This site on dCTP deaminase asks a binder to cover a small hydrophobic patch while satisfying the acidic side chains and exposed backbone around it, much of that on loops. The binder is a 114-residue nanobody, numbered sequentially along its chain rather than by an antibody scheme. All structures and binding effects are model predictions, and experiments might show something different.

Target sequence: MVASTDVLDGIVHEPTQTEGRGVDLTVSEVYEITGPGRVDFGGGELEAAELSPHESGKRNADDDYEWWTLDAGQYLLEYNESIAAEAATVTLQTRDELLARGAFHPTLRLTTLDRVPLSVGGAGLTLKENARVSTVVDIER

Starting nanobody: DVQLQESGGGLVQAGGSLRLSCAASGSLLSMDTVGWWRQAPGKEREFVARIDDDGSTKLADSVKGRFTISIDSAENTLALQMNRLKPEDTAVYYCFAFRGRFYWGQGTQVTVSS

Computed backbone of the complex, before any changes:
Amino acid sequence: MVASTDVLDGIVHEPTQTEGRGVDLTVSEVYEITGPGRVDFGGGELEAAELSPHESGKRNADDDYEWWTLDAGQYLLEYNESIAAEAATVTLQTRDELLARGAFHPTLRLTTLDRVPLSVGGAGLTLKENARVSTVVDIER
Amino acid sequence: DVQLQESGGGLVQAGGSLRLSCAASGSLLSMDTVGWWRQAPGKEREFVARIDDDGSTKLADSVKGRFTISIDSAENTLALQMNRLKPEDTAVYYCFAFRGRFYWGQGTQVTVSS
Repeated sequence: MVASTDVLDGIVHEPTQTEGRGVDLTVSEVYEITGPGRVDFGGGELEAAELSPHESGKRNADDDYEWWTLDAGQYLLEYNESIAAEAATVTLQTRDELLARGAFHPTLRLTTLDRVPLSVGGAGLTLKENARVSTVVDIER
Repeated sequence: DVQLQESGGGLVQAGGSLRLSCAASGSLLSMDTVGWWRQAPGKEREFVARIDDDGSTKLADSVKGRFTISIDSAENTLALQMNRLKPEDTAVYYCFAFRGRFYWGQGTQVTVSS
């Protein structure tokens, strides 16, 4: 099944994002979890975790682009893209190039592109602003 | 390093037309993507239109057939021609460009009265 960009808003550069087997999504922000949340059975005692943006920076003083330098740990990804207002369900996987470099998130079926967890392995990860980090591999309308 | 400035917003009656312009301090043709987003009061921002560097265009379904996006390379400006305007098109319209990072304008208000 070929994923279609029509169900996604905010595609940054369509030729690049569609060169593979799906539609690659780009990271707009990386968050640290700075305080615990709470999860219950009934829903009345749910509490959101505290989040803080992870700071980005230039690798070299004269670069135009910034990078997140991520130590091993858990983060949340926020995307530049969103699912269009139509009721669509997408299947989202970690981009293969991210997997190959020791980071991952679950395969997810989503109707909204809320923040997605990212697990970074023991060697850490350097992630460029607007890097392609996830791939939409299937769409159900 | 790219600065964007929108112009051409204003008040227009339903069914009317308006042309937005976005002047850039750097070459728009050197960008991977240029385009427009909008945000209506109390709503999330919404994609409107873009042009990729291969010349292909994309418009949101809500504006297809009514809006046209173009680049004037001689003037180095991005334009959004908006025809058959509806009250639901009322929003602040933002110009953007992308090349590894986003560059945004400050926005121009479009108000469509019934």

At the outset, the nanobody's CDR1 and CDR2 loops meet the target stretch from I11 to P15. CDR3 also touches target V12 and reaches target D64, Y65, N80, E129 and N130.

## Trial 1: D52L and R101D

Binder D52 hydrogen-bonds to the backbone of target E14, close to its negative charge, while binder R101 forms a salt bridge with target E129. With D52L and R101D, predicted binding is reduced, and the starting design remains the baseline. No reliable pose emerges, but an aspartate at 101 would plausibly repel target D64 and E129.

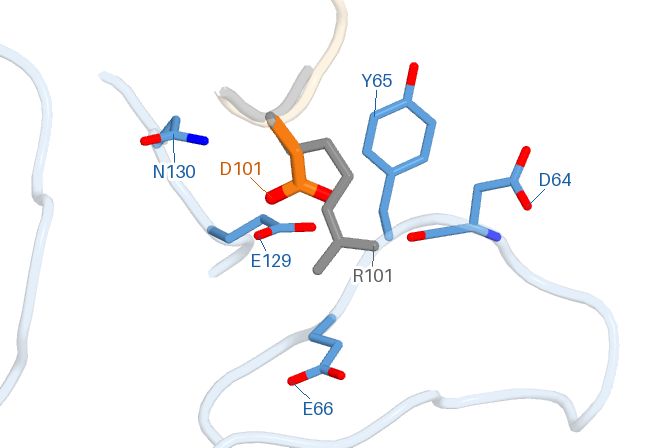
R101D overlaid on the earlier pose, with the old side chain gray, the new one orange, and target D64, Y65, E66, E129 and N130 blue. Each close-up shows one of several predicted models, with close polar atoms joined by dashes; the description keeps to bonds found in a majority of the models.

## Trial 2: R50K and R101H

Two binder arginines are replaced: R50, which touches target I11 and pairs with E14, and R101, which engages target D64 and E129. Predicted binding is improved, and both substitutions enter the baseline.

K50 keeps the salt bridge to target E14. H101 retains the bond to the target D64 backbone, hydrogen-bonds to E129 and adds packing against Y65. Binder D1 and Y103 gain bonds to target D64, although binder K58 loses its salt bridge with target D6. A closer fit around D64 may explain the gain, but neither substitution is tested alone.

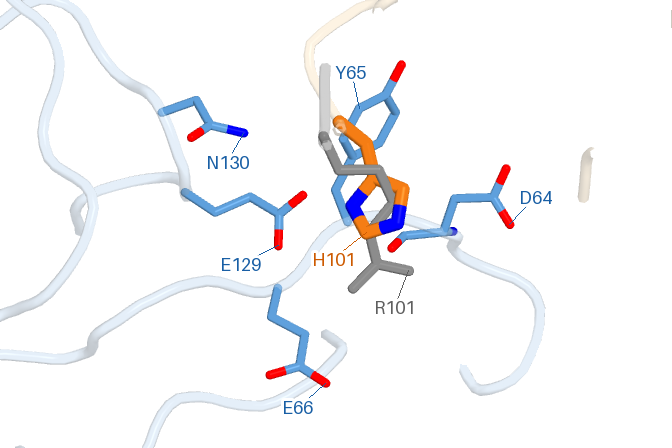
R101H beside target D64, Y65, E129 and N130.

## Trial 3: D53E and H101K

D53E lengthens a side chain that hydrogen-bonds to target H13, and H101K replaces the ring lying against target D64, Y65 and E129. The variant is a far poorer predicted binder and is dropped. Its placement is uncertain, though the longer acid may misalign the bond to H13, and lysine may pack less well than a flat ring.

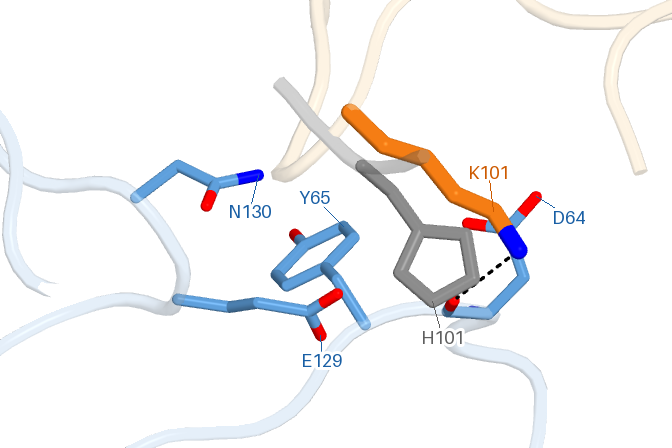
H101K with target D64, Y65, E129 and N130.

## Trial 4: K58Y and H101R

Binder K58, which only grazes target T5, becomes tyrosine, while H101, bonded to target D64 and E129, returns to arginine. Predicted binding is essentially unchanged, so the baseline stands. Y58 rests against target E14 and R101 recovers its salt bridge with target E129, but binder Y103 loses hold of target D64. Gains and losses may cancel.

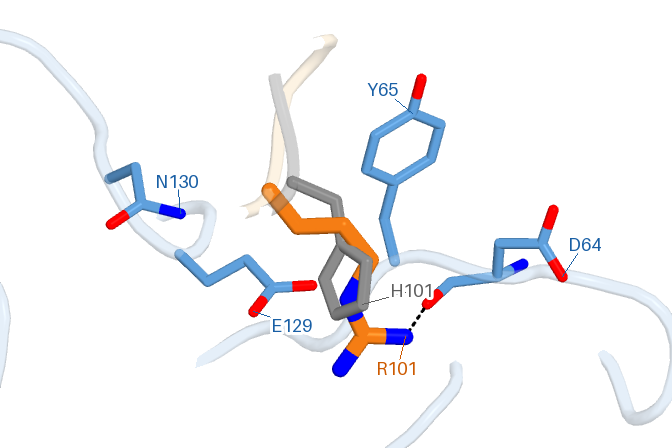
H101R among target D64, Y65, E129 and N130.

## Trial 5: K50R and K58F

These substitutions replace the binder lysine paired with target E14 and the one brushing target T5. The result is a poorer predicted binder, and neither is kept. R50 preserves the salt bridge and adds packing and a backbone bond at target I11, while F58 lies against target E14. These contacts do not explain the decline.

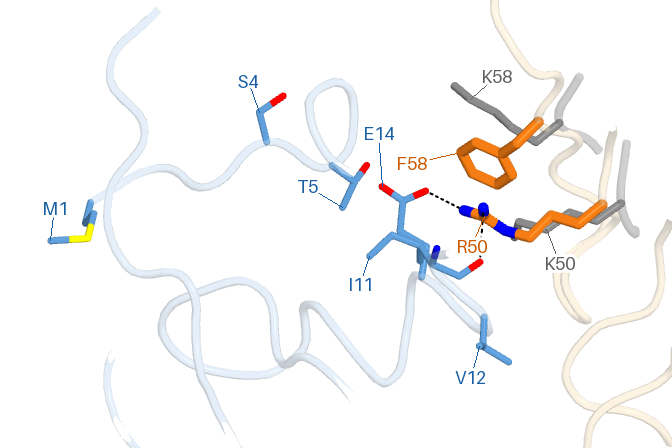
K50R and K58F near target T5, I11, V12 and E14.

## Trial 6: K50Y and D52E

Binder K50 pairs with target E14, and binder D52 sits near that same acid while touching target H13. After K50Y and D52E, predicted binding is greatly reduced, leaving the baseline in place. The model gives no dependable arrangement. Removing a positive charge while extending a negative one probably worsens repulsion from E14.

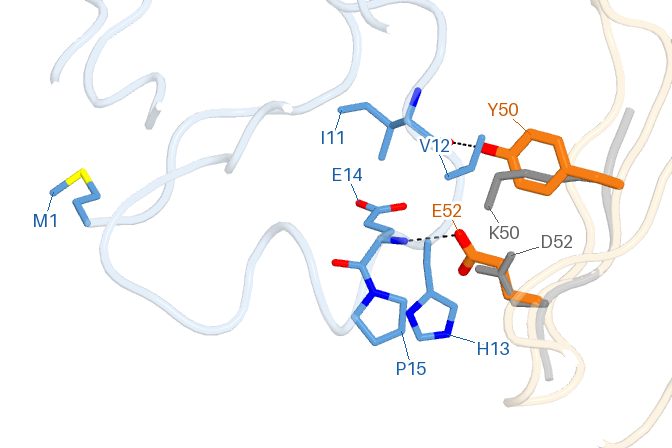
D52E and K50Y along target I11 through P15.

## Trial 7: G100T and H101Y

In CDR3, G100 bonds through its backbone to target N130, and H101 contacts target D64, Y65 and E129. Enlarging both, to threonine and tyrosine, gives a much poorer predicted binder that is set aside. With no trustworthy pose, the reason is tentative: the loop may need glycine's flexibility, or lack room for the added bulk.

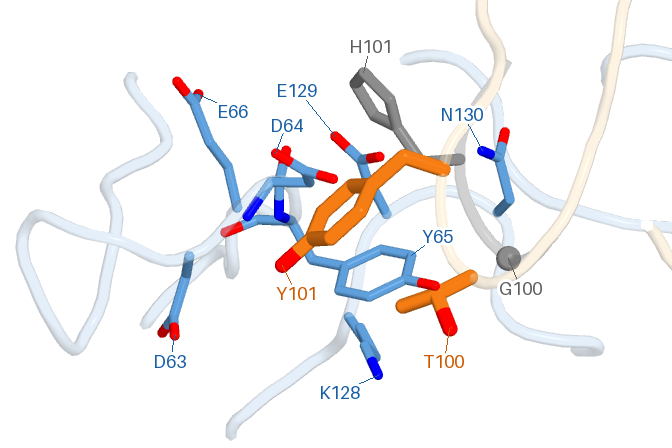
H101Y and G100T overlaid on the earlier pose, near target D64, Y65, K128, E129 and N130.

## Trial 8: D32L and R99K

Binder D32 rests against target H13, whereas binder R99 has no persistent target contact in this baseline. Together, D32L and R99K make a better predicted binder, and both are carried forward. L32 still packs against H13 and now bonds to it through its own backbone, while K99 stays unengaged. That points to position 32, although an indirect contribution from K99 remains possible.

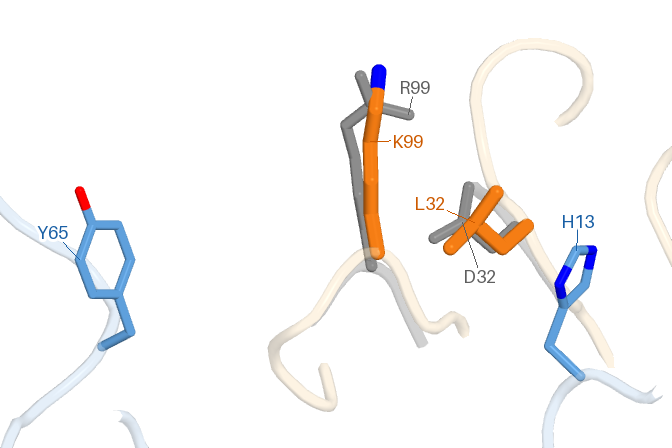
D32L and R99K with target H13 and Y65.

## Trial 9: F102Y and Y103A

F102Y adds a hydroxyl to a ring covering target V12 and N130. Y103A removes a side chain that both touches and hydrogen-bonds to target D64. Predicted binding is sharply reduced, and the pair is discarded. The complex cannot be modelled with confidence, but alanine cannot reproduce tyrosine's contacts, and the new hydroxyl may fit badly beside valine.

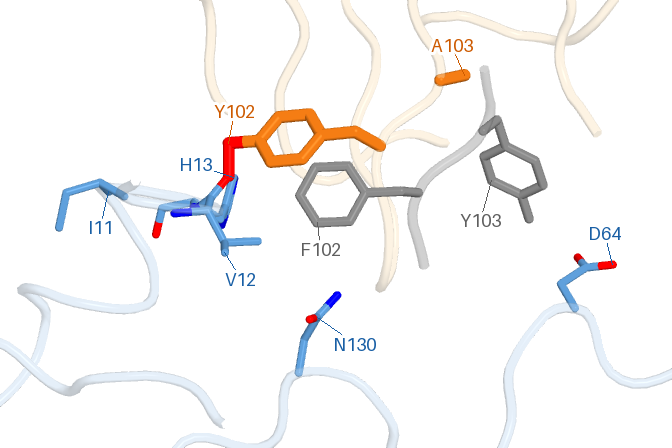
F102Y and Y103A near target V12, D64 and N130.

## Trial 10: D53S and G100L

Serine replaces binder D53, a hydrogen-bond partner of target H13, and leucine replaces binder G100, whose backbone bonds to target N130. This is a far poorer predicted binder, so the baseline holds. Both bonds survive, yet binder K50 loses its salt bridge with target E14, and packing against target D64 and Y65 thins. Bulk at 100 may shift the nanobody, consistent with trial 7, though D53S could also contribute.

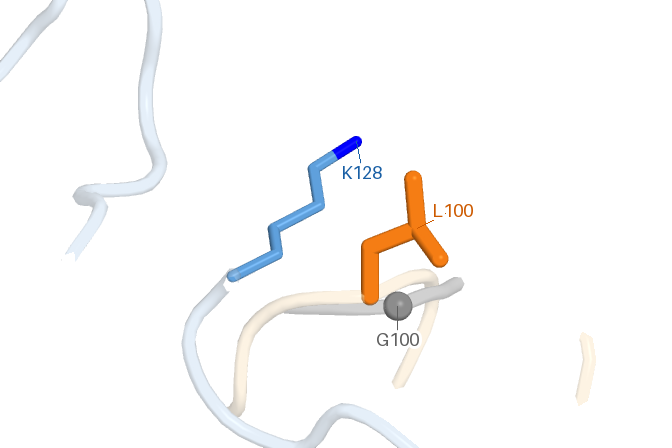
G100L beside target K128.

## Trial 11: F98Y and F102N

Binder F98 and F102 both lie against target V12 and N130. Making them more polar with F98Y and F102N reduces predicted binding, and the phenylalanines stay. Y98 touches target V12 and H13, while N102 bonds to target N130 but leaves V12. Binder F96 picks up contact with V12, and binder K50 loses its salt bridge. The new hydrogen bond seems insufficient to replace aromatic packing.

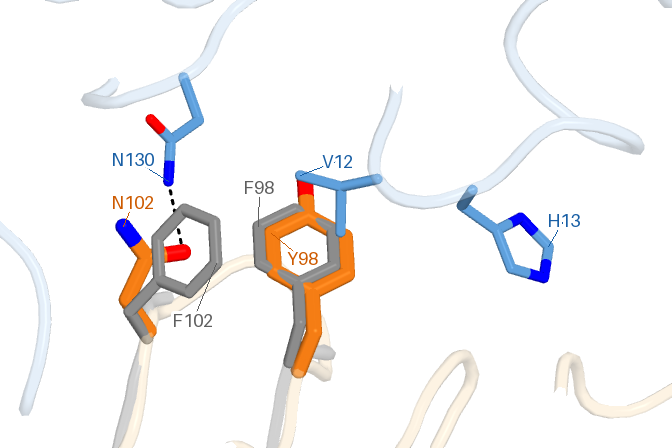
F98Y and F102N around target V12, H13 and N130.

## Trial 12: T33L and K58Y

Binder T33 touches target V12 and hydrogen-bonds to its backbone, while binder K58 only skims target T5 and E14. Predicted binding is greatly reduced by T33L and K58Y, and neither is adopted. No convincing pose is available. Because K58Y is tolerated in trial 4, albeit in a different background, suspicion falls on leucine, which is bulkier than threonine and lacks its hydroxyl.

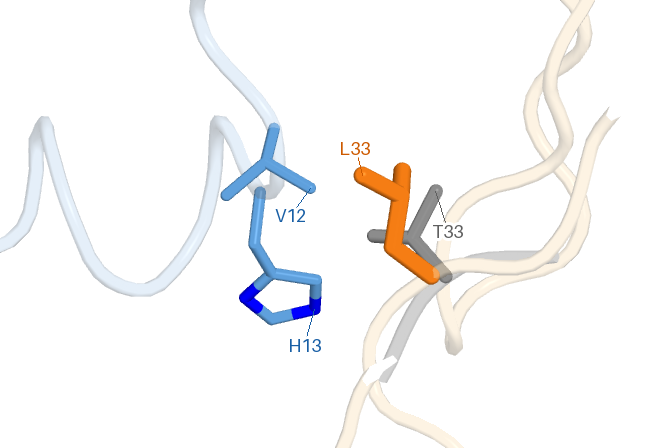
T33L overlaid on the earlier pose, beside target V12 and H13.

## Trial 13: L28I and D52H

L28I alters a binder residue with no lasting target contact. D52H replaces the acid that touches target H13 and sits near target E14. Predicted binding is greatly improved, and this variant becomes the baseline.

H52 packs along target H13, E14 and P15 and hydrogen-bonds to E14. Binder K58 now forms a salt bridge with E14 too, and binder K50 gains a bond to the target I11 backbone. Exchanging a repelling charge for a hydrogen-bonding ring is the likely reason. I28 makes no steady contact, but its effect is not separated.

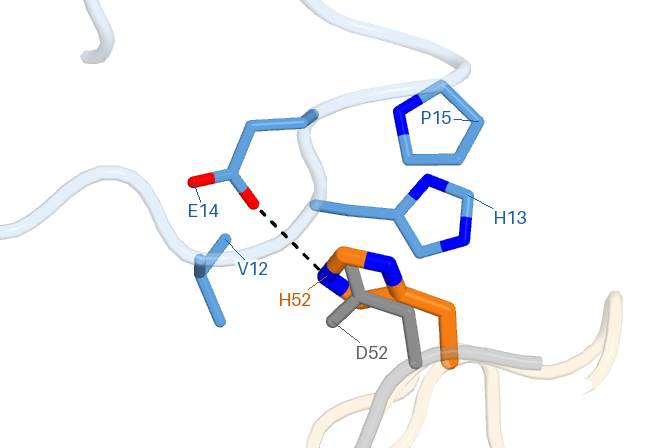
D52H against target V12, H13, E14 and P15.

## Trial 14: L32D and K50R

Two binder positions revert to their starting residues: L32, which packs against and bonds to target H13, and K50, which engages target I11 and E14. The reversion yields a much poorer predicted binder and is not retained. D32 keeps its packing and R50 its salt bridge, but the hydrogen bonds at both positions disappear. Target E14 also loses its bridge to binder K58, and binder H52 bonds to its backbone instead of its side chain. Disruption of this network probably contributes.

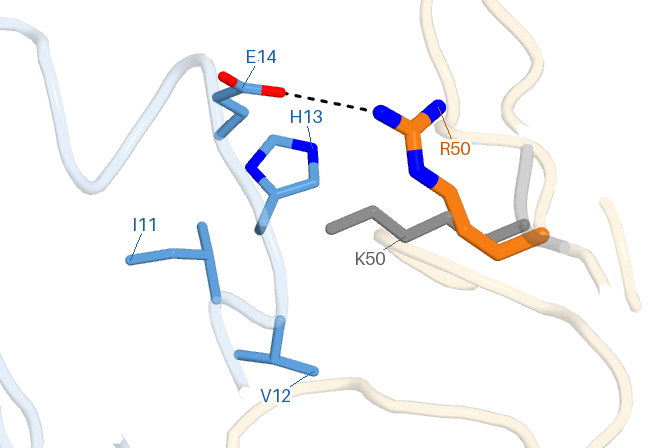
K50R beside target I11, V12, H13 and E14.

## Trial 15: L32F and K50R

Binder L32, on target H13, now becomes phenylalanine, and K50, on target I11 and E14, again becomes arginine. Predicted binding is reduced, and the baseline is kept. F32 touches H13 without the backbone bond, R50 lacks the bond to I11, and binder H52 again bonds to the E14 backbone. Only position 32 differs from trial 14, so the milder loss suggests that it suits a hydrophobic residue better than an acid.

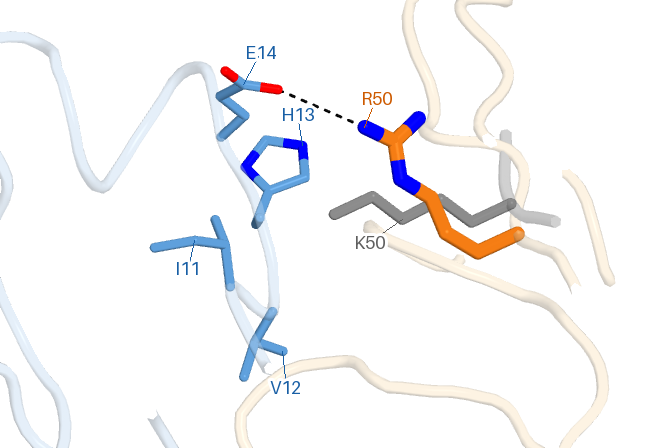
K50R with target I11 through E14.

## What the target wants

The best design comes from trial 13 and carries L28I, D32L, R50K, D52H, R99K and R101H. It is a far better predicted binder than the start, with a confidently modelled interface.

Final nanobody: DVQLQESGGGLVQAGGSLRLSCAASGSILSMLTVGWWRQAPGKEREFVAKIHDDGSTKLADSVKGRFTISIDSAENTLALQMNRLKPEDTAVYYCFAFKGHFYWGQGTQVTVSS

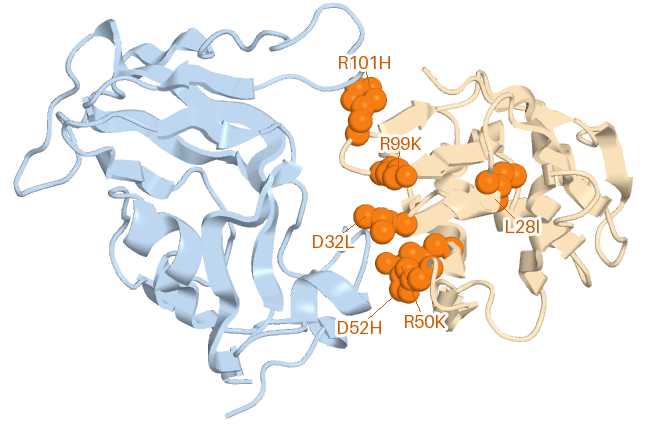
The whole final complex, with the target pale blue, the binder pale orange and side chains that differ from the start as orange spheres.

The predictions favor surrounding target E14 with positive charges and hydrogen-bond donors: lysine at binder 50 and 58, and histidine at 52. Along target V12 and H13, they favor leucine at binder 32, threonine at 33 and aspartate at 53, with phenylalanines at 98 and 102 covering target V12 and N130. The rest of CDR3 does best with glycine at 100, histidine at 101 facing target E129 (arginine also appears tolerable), and tyrosine at 103 bonding to target D64.

The predictions disfavor acids at binder 32, 52 and 101, bulk at 33 and 100, and loss of the CDR3 aromatics. Every variant that replaces K50 also fares worse, even when arginine preserves the charge. Since substitutions come in pairs, most of these preferences are inferences, and I28 and K99 may simply be passengers.